# Designing a nanobody against a CHC2 zinc finger protein

The target is a CHC2 zinc finger domain-containing protein from Bacteroidaceae, possibly just one domain of it.

Target sequence: MNIETAKQINLADYLHSLGYSPVKQQGINLWYKSPLREETEASFKVNTERNQWYDFGLGKGGGIIELAAHLYATDHVPYLLERIAEQTPHVHPVSFFYGTHALPISIC

Starting nanobody, numbered sequentially along the chain: EVQLVESGGGLVQAGGSLRLSCVASGIILSNDVLAWYRQPPGNERDWVATIQGGDTRYADSVKGRFTVSRDNAKNTLYLQMNSLEPEDTATYYCWDDENRIWGQGTLVTVSS

Here is the predicted structure of the unmutated complex.
């Protein structure tokens, strides 16, 4: 997985794969109890048009890579991409090498 | 030109009340996610409250004492602060999340 592929992953789907669900939707904004700290108020926001988050309690925000950086406490991007890939379904390449019909599937 | 201007800060005794205002010019606040932050002396800015539409959220330290609201006709965000404590002493800032802008701040000092 590369940076461009990771940025296309929907943040709400990623959070769901980690076990987080929004407590409320208001227009394009999904509100969560923060995955980055303990709180009783849902002060963590996902903007579904920008695919970006903001945690009002921390005063910090970003995209999926920045979210993972906070979750795993590291700025090591190759490591973060591997962790994101583990939490999202991988398309396993399908190879059809049976008899005379072989058609490799191109993926980008 | 886009600006947020806070007002209503001052010196108040513990147990007292203040109402802060944040007036916007050059933008319309009515659909924005708006917040209050505060910066105690010598500390980082702390989140206080957030409003979107009619929905409000509060830091645990102010819940039940502070109320955030807005008047769309006046393009103004408010913070009603009741039962003030000395630890509420800070410079209070408004924040517009859509435009990513801060106001200049208004100082609140709560004395014993």

Every structure and binding effect described here is a computer prediction, not a measurement.

## CDR2 and the target surface around Trp31

Step 1. For the Arg57→Gln variant, in CDR2, which way does predicted binding move?

Result: Downward; modelled binding deteriorates. Arg57 lies against the target's Trp31 and hydrogen-bonds to its Gln26 and the backbone of its Ala42. With glutamine, the nanobody has no reliable placement, so new contacts cannot be read. A shorter side chain with a polar tip may be a poor substitute here. The starting sequence remains the working design.

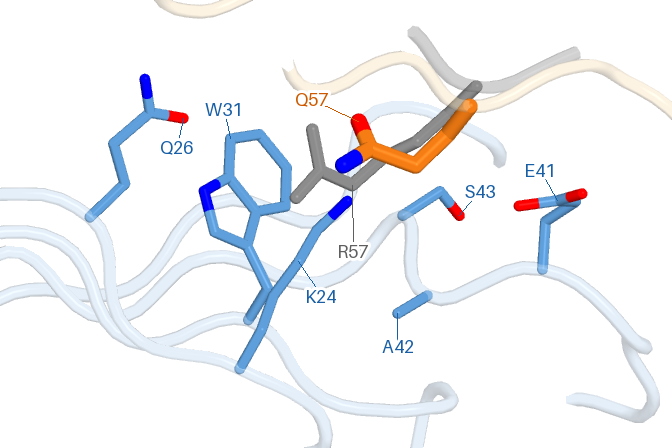
Arg57→Gln near target Gln26, Trp31 and Ala42, with the old side chain gray, the new one orange and the target's residues blue. Throughout, dashed lines are the polar contacts of just the one model drawn; only those that persist from model to model count as bonds in the text.

Step 2. If Asp55→Tyr is made, also in CDR2, would you expect a stronger or a weaker binder?

Result: Weaker, by prediction. Asp55 touches the target's Lys24 and Gln26 and forms a salt bridge with the lysine. Tyrosine gives up that charge pairing, and the modelled complex becomes too uncertain to show what the ring offers in return. The swap is dropped.

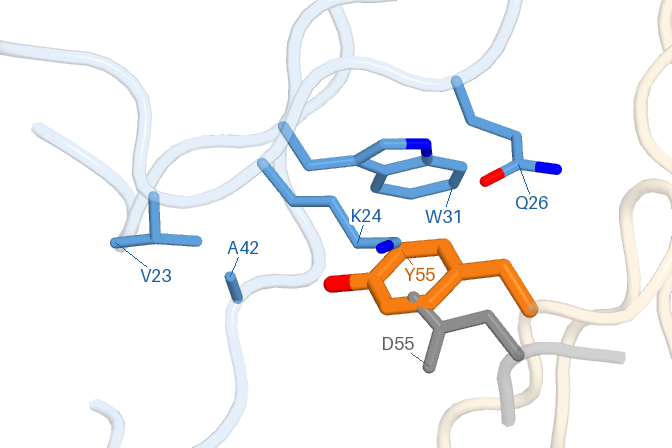
Asp55→Tyr beside target Lys24, Gln26 and Trp31.

Step 3. Does Gln52→Asp, in the same loop, improve predicted binding?

Result: Yes, a computed improvement. Gln52 rests against the target's Gln26 and Trp31 and hydrogen-bonds to Gln26, Asn29 and Trp31. Aspartate gives up the bonds to Gln26 but keeps the rest. Its compact carboxylate may be a better acceptor for the Asn29 amide and the Trp31 ring NH.

Elsewhere, binder Arg57 loses its bond to Gln26 and meets target Glu41, Tyr58 gains a backbone bond to Glu41, and Trp95 reaches target Tyr54. Asp52 joins the working design.

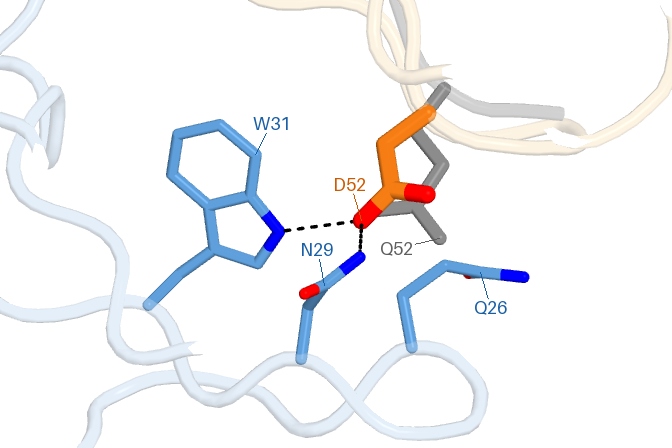
Gln52→Asp among target Gln26, Asn29 and Trp31.

Step 4. With Asp52 in place, in which direction does Asp55→Tyr shift predicted binding?

Result: Upward; modelled binding improves. The salt bridge to target Lys24 goes, but tyrosine stays against that lysine and also reaches target Trp31. A broad ring can cover both the lysine's hydrocarbon stem and the indole, which plausibly outweighs the lost charge pair. The newly gained contacts of binder Tyr58 and Trp95 slip away.

Tyr55 is kept. Only residue 52 differs from step 2, so the value of this swap depends on its neighbour.

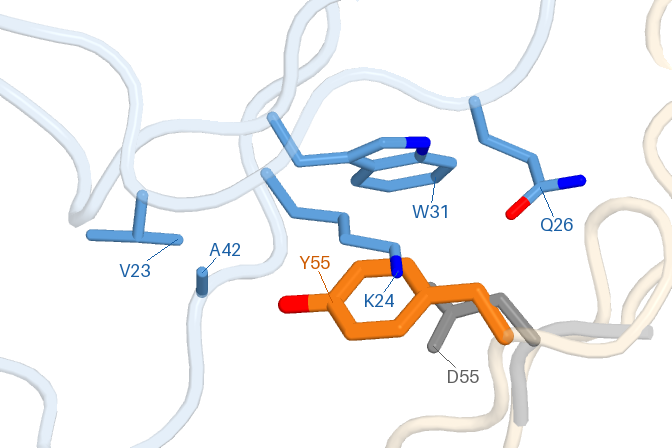
Asp55→Tyr in the Asp52 background, beside target Lys24, Gln26 and Trp31.

Step 5. Would Asp52→Ser give a stronger or a weaker binder in the model?

Result: Much weaker, as predicted. Serine hydrogen-bonds to target Gln26, but Asp52's bonds to Asn29 and Trp31 disappear, and binder Thr50 also loses touch with Trp31. A small neutral hydroxyl apparently cannot do the carboxylate's job, and bonding to Gln26 does not compensate. Asp52 stays.

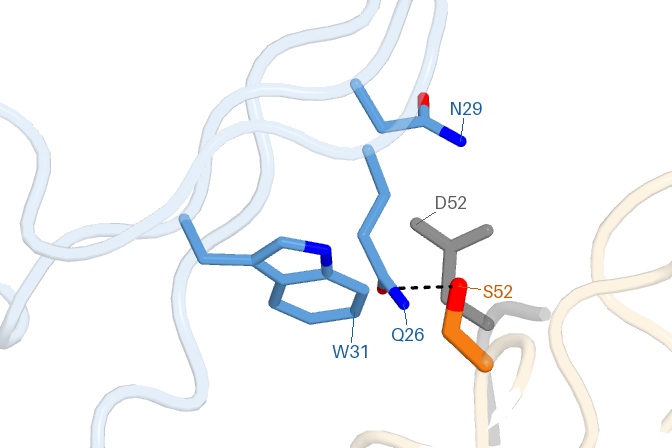
Asp52→Ser among target Gln26, Asn29 and Trp31.

Step 6. Is Arg57→Met an improvement in computed binding?

Result: Yes, predicted binding improves. In the working design, Arg57 lies along the target's Glu41 and Ala42 and bonds to the Ala42 backbone. Methionine forgoes that bond and settles against Trp31 and Ala42, while binder Tyr58 regains its backbone bond to Glu41. A flexible nonpolar chain seems to suit the space between an indole and a methyl group. That could also explain why polar glutamine fared differently, though it was tried in another background. Met57 is carried forward.

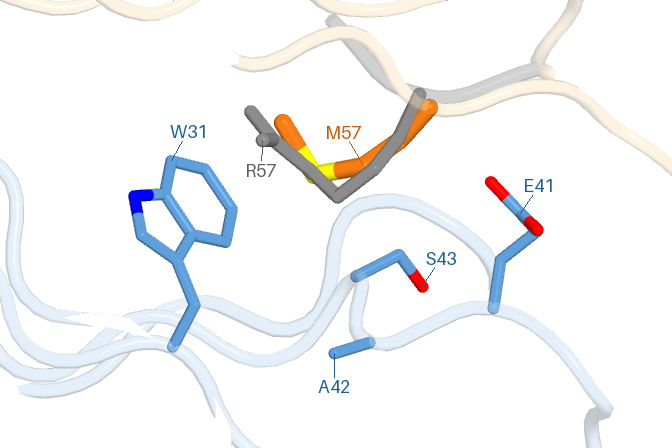
Arg57→Met near target Trp31, Glu41, Ala42 and Ser43.

Step 7. For Tyr58→Phe, next door in CDR2, what is the direction of any predicted change?

Result: No directional change; modelled binding is about the same. Both residues bond to target Glu41 through their own backbone, so the tyrosine hydroxyl appears dispensable. Binder Arg100 comes near the like-charged target Arg50, without an evident net cost. The working design retains Tyr58.

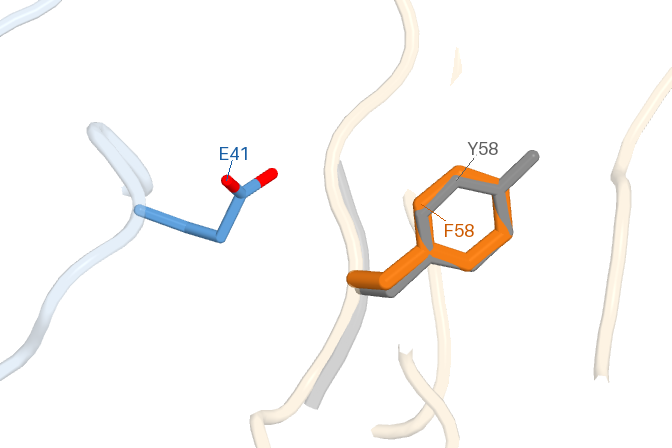
Tyr58→Phe beside target Glu41.

Step 8. If Asp52→Tyr is made, is the modelled binder stronger or weaker?

Result: Far weaker, in the prediction. Aspartate fits against the target's Gln26 and Trp31 while bonding to Asn29 and Trp31. With tyrosine, no dependable binding arrangement emerges. The ring may be too bulky for this polar site, and it removes the charge as well. The swap is set aside.

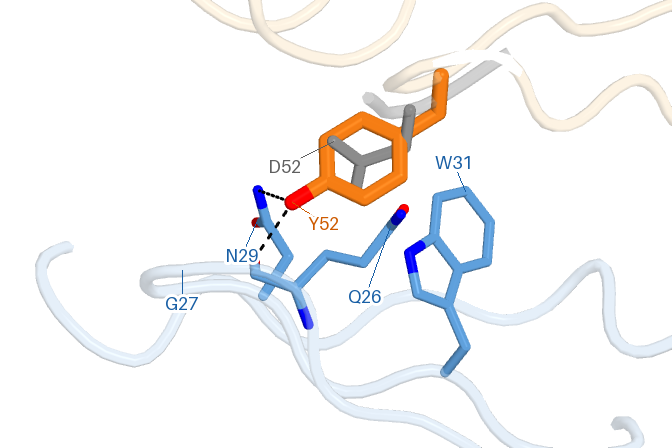
Asp52→Tyr among target Gln26, Gly27, Asn29 and Trp31.

## The three CDRs around target Phe56 and Trp31

Step 9. Does Asp97→Gly, in CDR3, improve predicted binding?

Result: No, a large computed regression. Asp97 forms a salt bridge with the target's Lys45 and leans on its Phe56, whereas glycine makes no lasting contact. Framework Tyr37 loses its bond to the Phe56 backbone, and Tyr58 its bond to Glu41. Binder Asp32 gains a bond to target Asn29, while Arg100 approaches the like-charged target Arg50. Removing the side chain, and perhaps loosening the loop, seems to unsettle a wider area. Asp97 is retained.

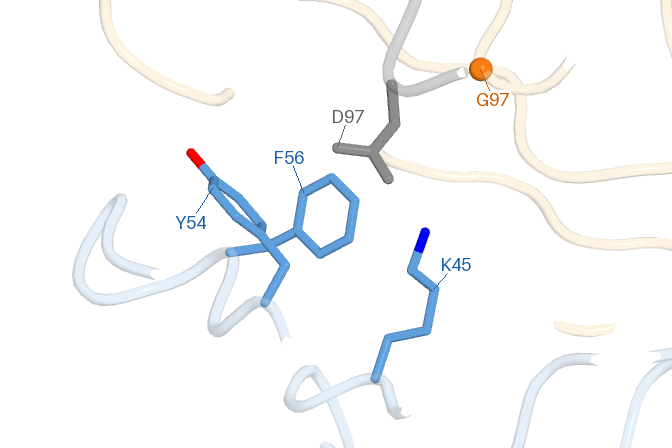
Asp97→Gly near target Lys45, Tyr54 and Phe56.

Step 10. Which way does Ala35→Gly, in CDR1, move predicted binding?

Result: Downward; it deteriorates in the model. The alanine methyl touches target Phe56, and glycine has nothing to put in its place. Even this small group probably helps complete the nonpolar seat for the ring. Ala35 stays.

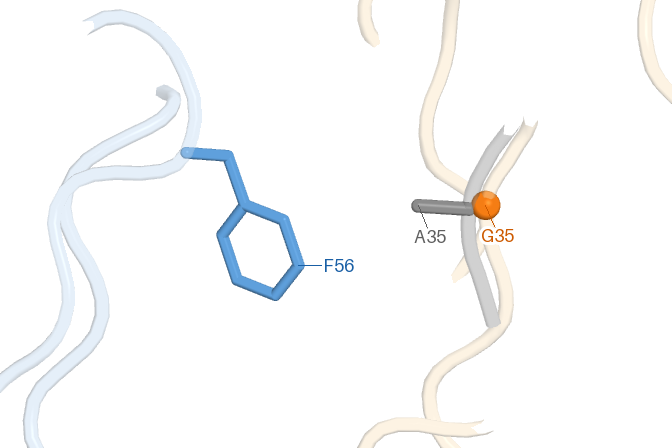
Ala35→Gly beside target Phe56.

Step 11. Would you expect Asp52→Ile, in CDR2, to make a stronger or a weaker binder?

Result: A much weaker one, by prediction. Isoleucine's side chain cannot accept the hydrogen bonds that aspartate takes from target Asn29 and Trp31, and the model cannot place this variant with any certainty. Being next to a tryptophan is apparently not enough to make a site welcome a greasy residue. The working design is unchanged.

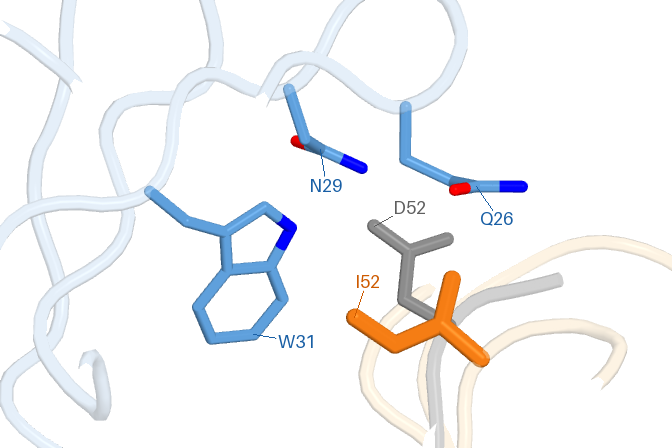
Asp52→Ile among target Gln26, Asn29 and Trp31.

Step 12. Does Tyr55→Val represent an improvement in modelled binding?

Result: No, a predicted regression. In the current model, Tyr55 spreads across the target's Lys24, Gln26 and Trp31. Valine reaches only Lys24. This suggests that the ring's length and breadth matter, beyond simply being nonpolar. Tyr55 remains.

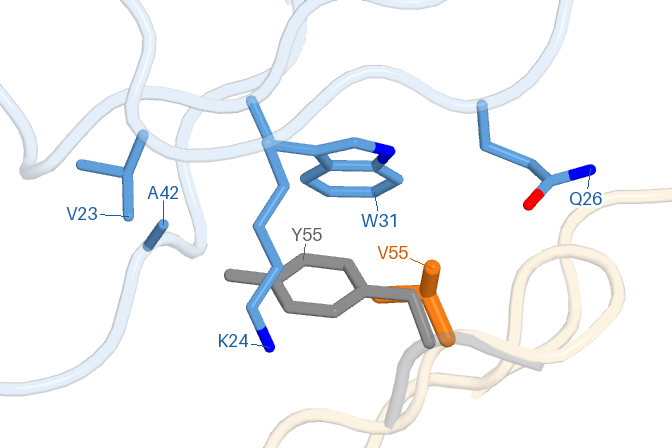
Tyr55→Val beside target Lys24, Gln26 and Trp31.

Step 13. For Asp97→Tyr, in CDR3, in which direction does computed binding go?

Result: Upward; predicted binding improves. Tyrosine sacrifices the salt bridge but lies against the target's Lys45, Tyr54 and Phe56, and binder Val33 now touches Lys45 too. As at position 55, a ring replaces an acid beside a target lysine and its aromatic neighbours. Covering that surface seems to be worth more than pairing the charge. Tyr97 enters the working design.

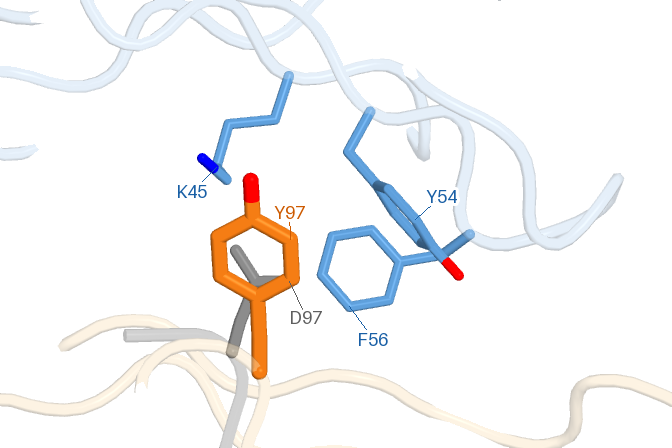
Asp97→Tyr near target Lys45, Tyr54 and Phe56.

Step 14. If Thr50→Met is made, in CDR2, is the predicted binder stronger or weaker?

Result: Far weaker, as modelled. Thr50 touches target Phe56, and methionine extends to Trp31 and Ser43 as well. However, framework Trp47 loses contact with target Gly57, and binder Tyr58 loses its backbone bond to Glu41. The longer chain may crowd the middle of the interface and push its neighbours away, so touching more of the target need not help. Thr50 is kept.

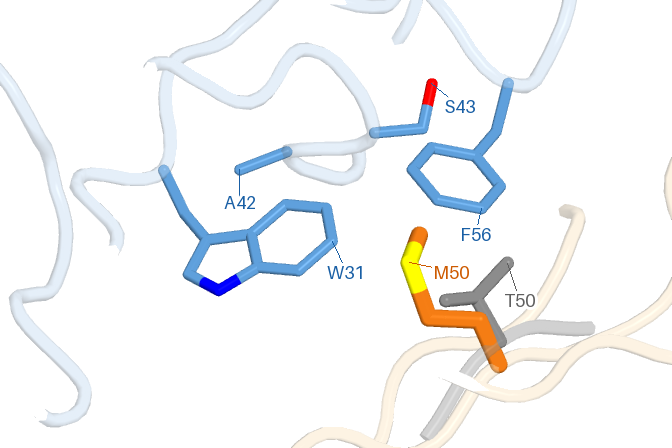
Thr50→Met near target Trp31, Ser43 and Phe56.

## The target's Glu41 loop and the neighbouring strands

Step 15. Does Tyr58→Lys, in CDR2, improve predicted binding?

Result: Yes, a computed improvement. The residue's own contact is unchanged, a backbone bond to target Glu41. Around it, binder Met57 reaches target Ser43, and framework Asp60 and Lys63 gain hydrogen bonds to target Thr40, while Val33 leaves Lys45. A positive charge may suit this acidic loop, which would fit phenylalanine's lack of effect. But Lys58 shows no salt bridge, so the contacts leave the cause uncertain. Lys58 is carried forward.

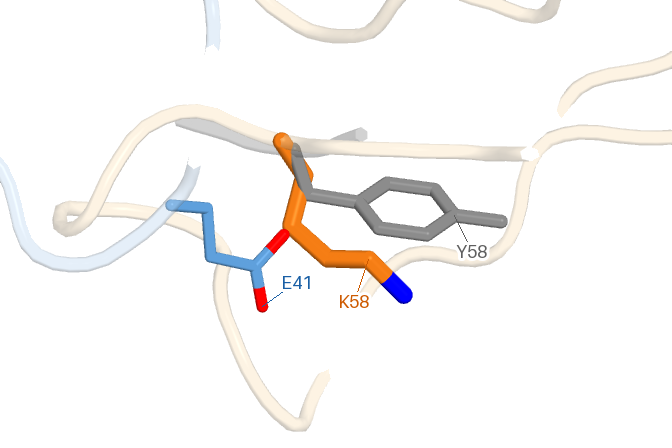
Tyr58→Lys beside target Glu41.

Step 16. For Met57→Arg, which restores the original residue, which way does predicted binding move?

Result: Sharply downward in the model. Arginine forms a salt bridge with target Glu41 and bonds to the Ala42 backbone, but abandons methionine's contacts with Trp31 and Ser43. Binder Asp60 and Lys63 lose their new bonds to Thr40. Val33, Thr50 and Tyr55 pick up contacts with target Lys45, Trp31 and Gln26 respectively, without making up the loss. In line with step 6, nonpolar contact with Trp31 appears more valuable here than a charge pair. Met57 stays.

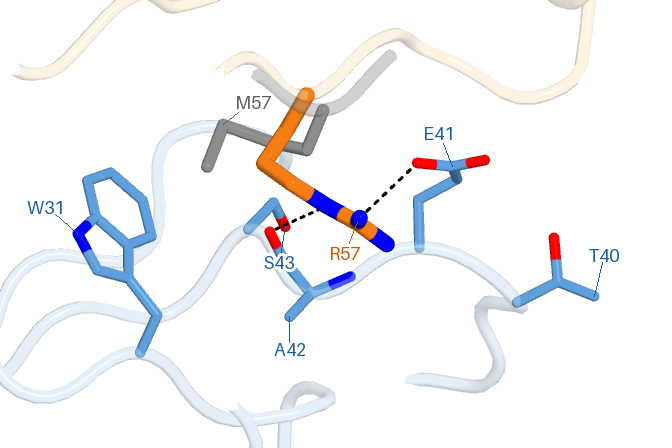
Met57→Arg near target Trp31, Thr40, Glu41, Ala42 and Ser43.

Step 17. Would Tyr97→Gly, in CDR3, give a stronger or a weaker binder by prediction?

Result: Much weaker, as computed. Tyrosine's contacts with target Lys45, Tyr54 and Phe56 vanish. Binder Ala35 and Tyr37 also let go of Phe56, and Trp47 of target Gly57. As in step 9, binder Asp32 finds Asn29 and Arg100 nears target Arg50; Tyr55 also touches Gln26. Both glycine variants suggest that a side chain at 97 helps hold the whole Phe56 region in place. Tyr97 is retained.

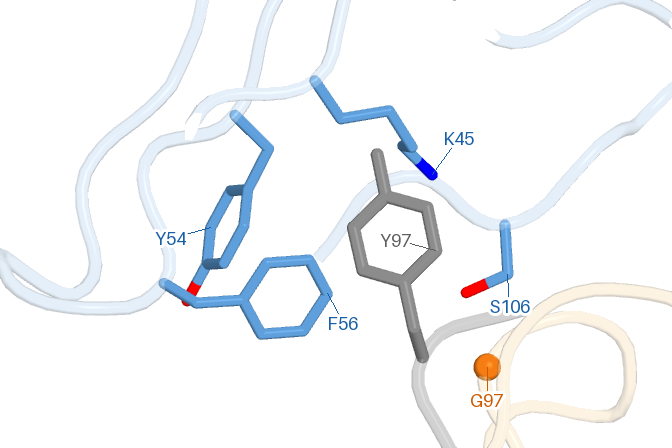
Tyr97→Gly near target Lys45, Tyr54 and Phe56.

Step 18. Is Asp52→Asn, in CDR2, an improvement in modelled binding?

Result: No, a large predicted regression. Asparagine keeps the same contacts with target Gln26, Asn29 and Trp31, hydrogen bonds included, so these do not explain the drop. Elsewhere, binder Met57 loses target Ala42 and Lys58 loses its bond to Glu41, while Val33 and Tyr55 gain contact with Lys45 and Gln26. Since the two side chains are nearly the same shape, the negative charge is the likely difference, consistent with every neutral residue tried here doing worse than aspartate. Asp52 stays.

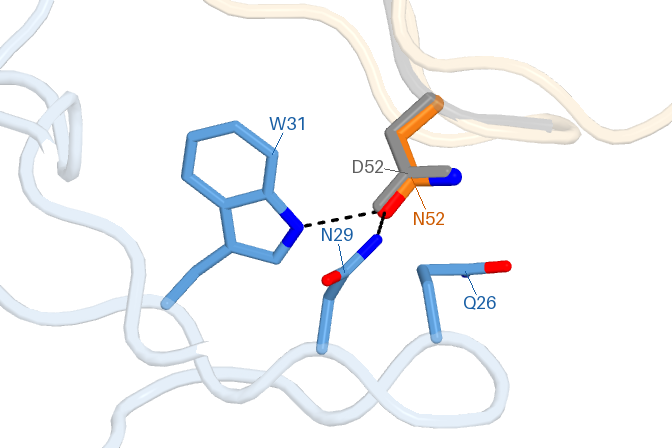
Asp52→Asn among target Gln26, Asn29 and Trp31.

## The whole interface

The best design carries Gln52→Asp + Asp55→Tyr + Arg57→Met + Tyr58→Lys + Asp97→Tyr. It is predicted to bind far better than the starting nanobody, and its interface is modelled with confidence.

Final sequence: EVQLVESGGGLVQAGGSLRLSCVASGIILSNDVLAWYRQPPGNERDWVATIDGGYTMKADSVKGRFTVSRDNAKNTLYLQMNSLEPEDTATYYCWDYENRIWGQGTLVTVSS

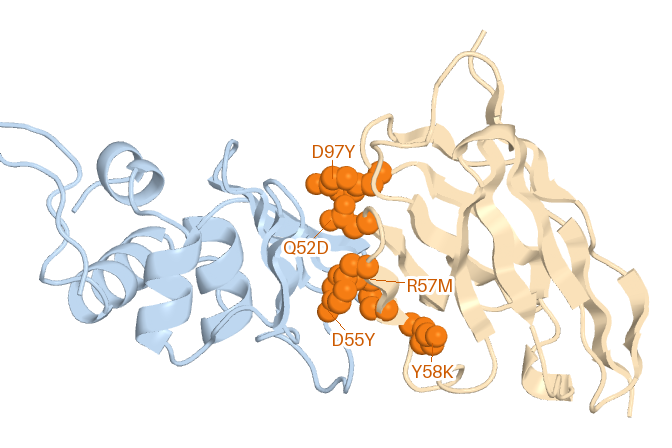
The final complex, with the target pale blue, the binder pale orange and the side chains that differ from the start shown as orange spheres.

What does this target want from a binder? The predictions favor enclosing two of its aromatic residues, Trp31 and Phe56. At Trp31 they favor a compact acid at binder position 52, which also bonds to target Asn29. Alongside it go a broad ring at 55, reaching target Lys24, and a flexible nonpolar chain at 57. The ring helps only once Asp52 is present.

At Phe56 they favor small side chains, Ala35 and Thr50, together with a tyrosine at 97 that extends over target Lys45 and Tyr54. Binder Val33, Tyr37, Trp47 and Trp95 complete this region, although none was varied. Along the target's Thr40 and Glu41, lysine is preferred at 58, with the untested framework residues Asp60 and Lys63 supplying polar contacts.

The predictions argue against neutral residues at 52, valine at 55, arginine or glutamine at 57, a long side chain at 50, and glycine at 35 or 97. They also warn against keeping a salt bridge for its own sake: at 55, 57 and 97, the favored residue gives up a charge pair and lies against the target's aromatic surface.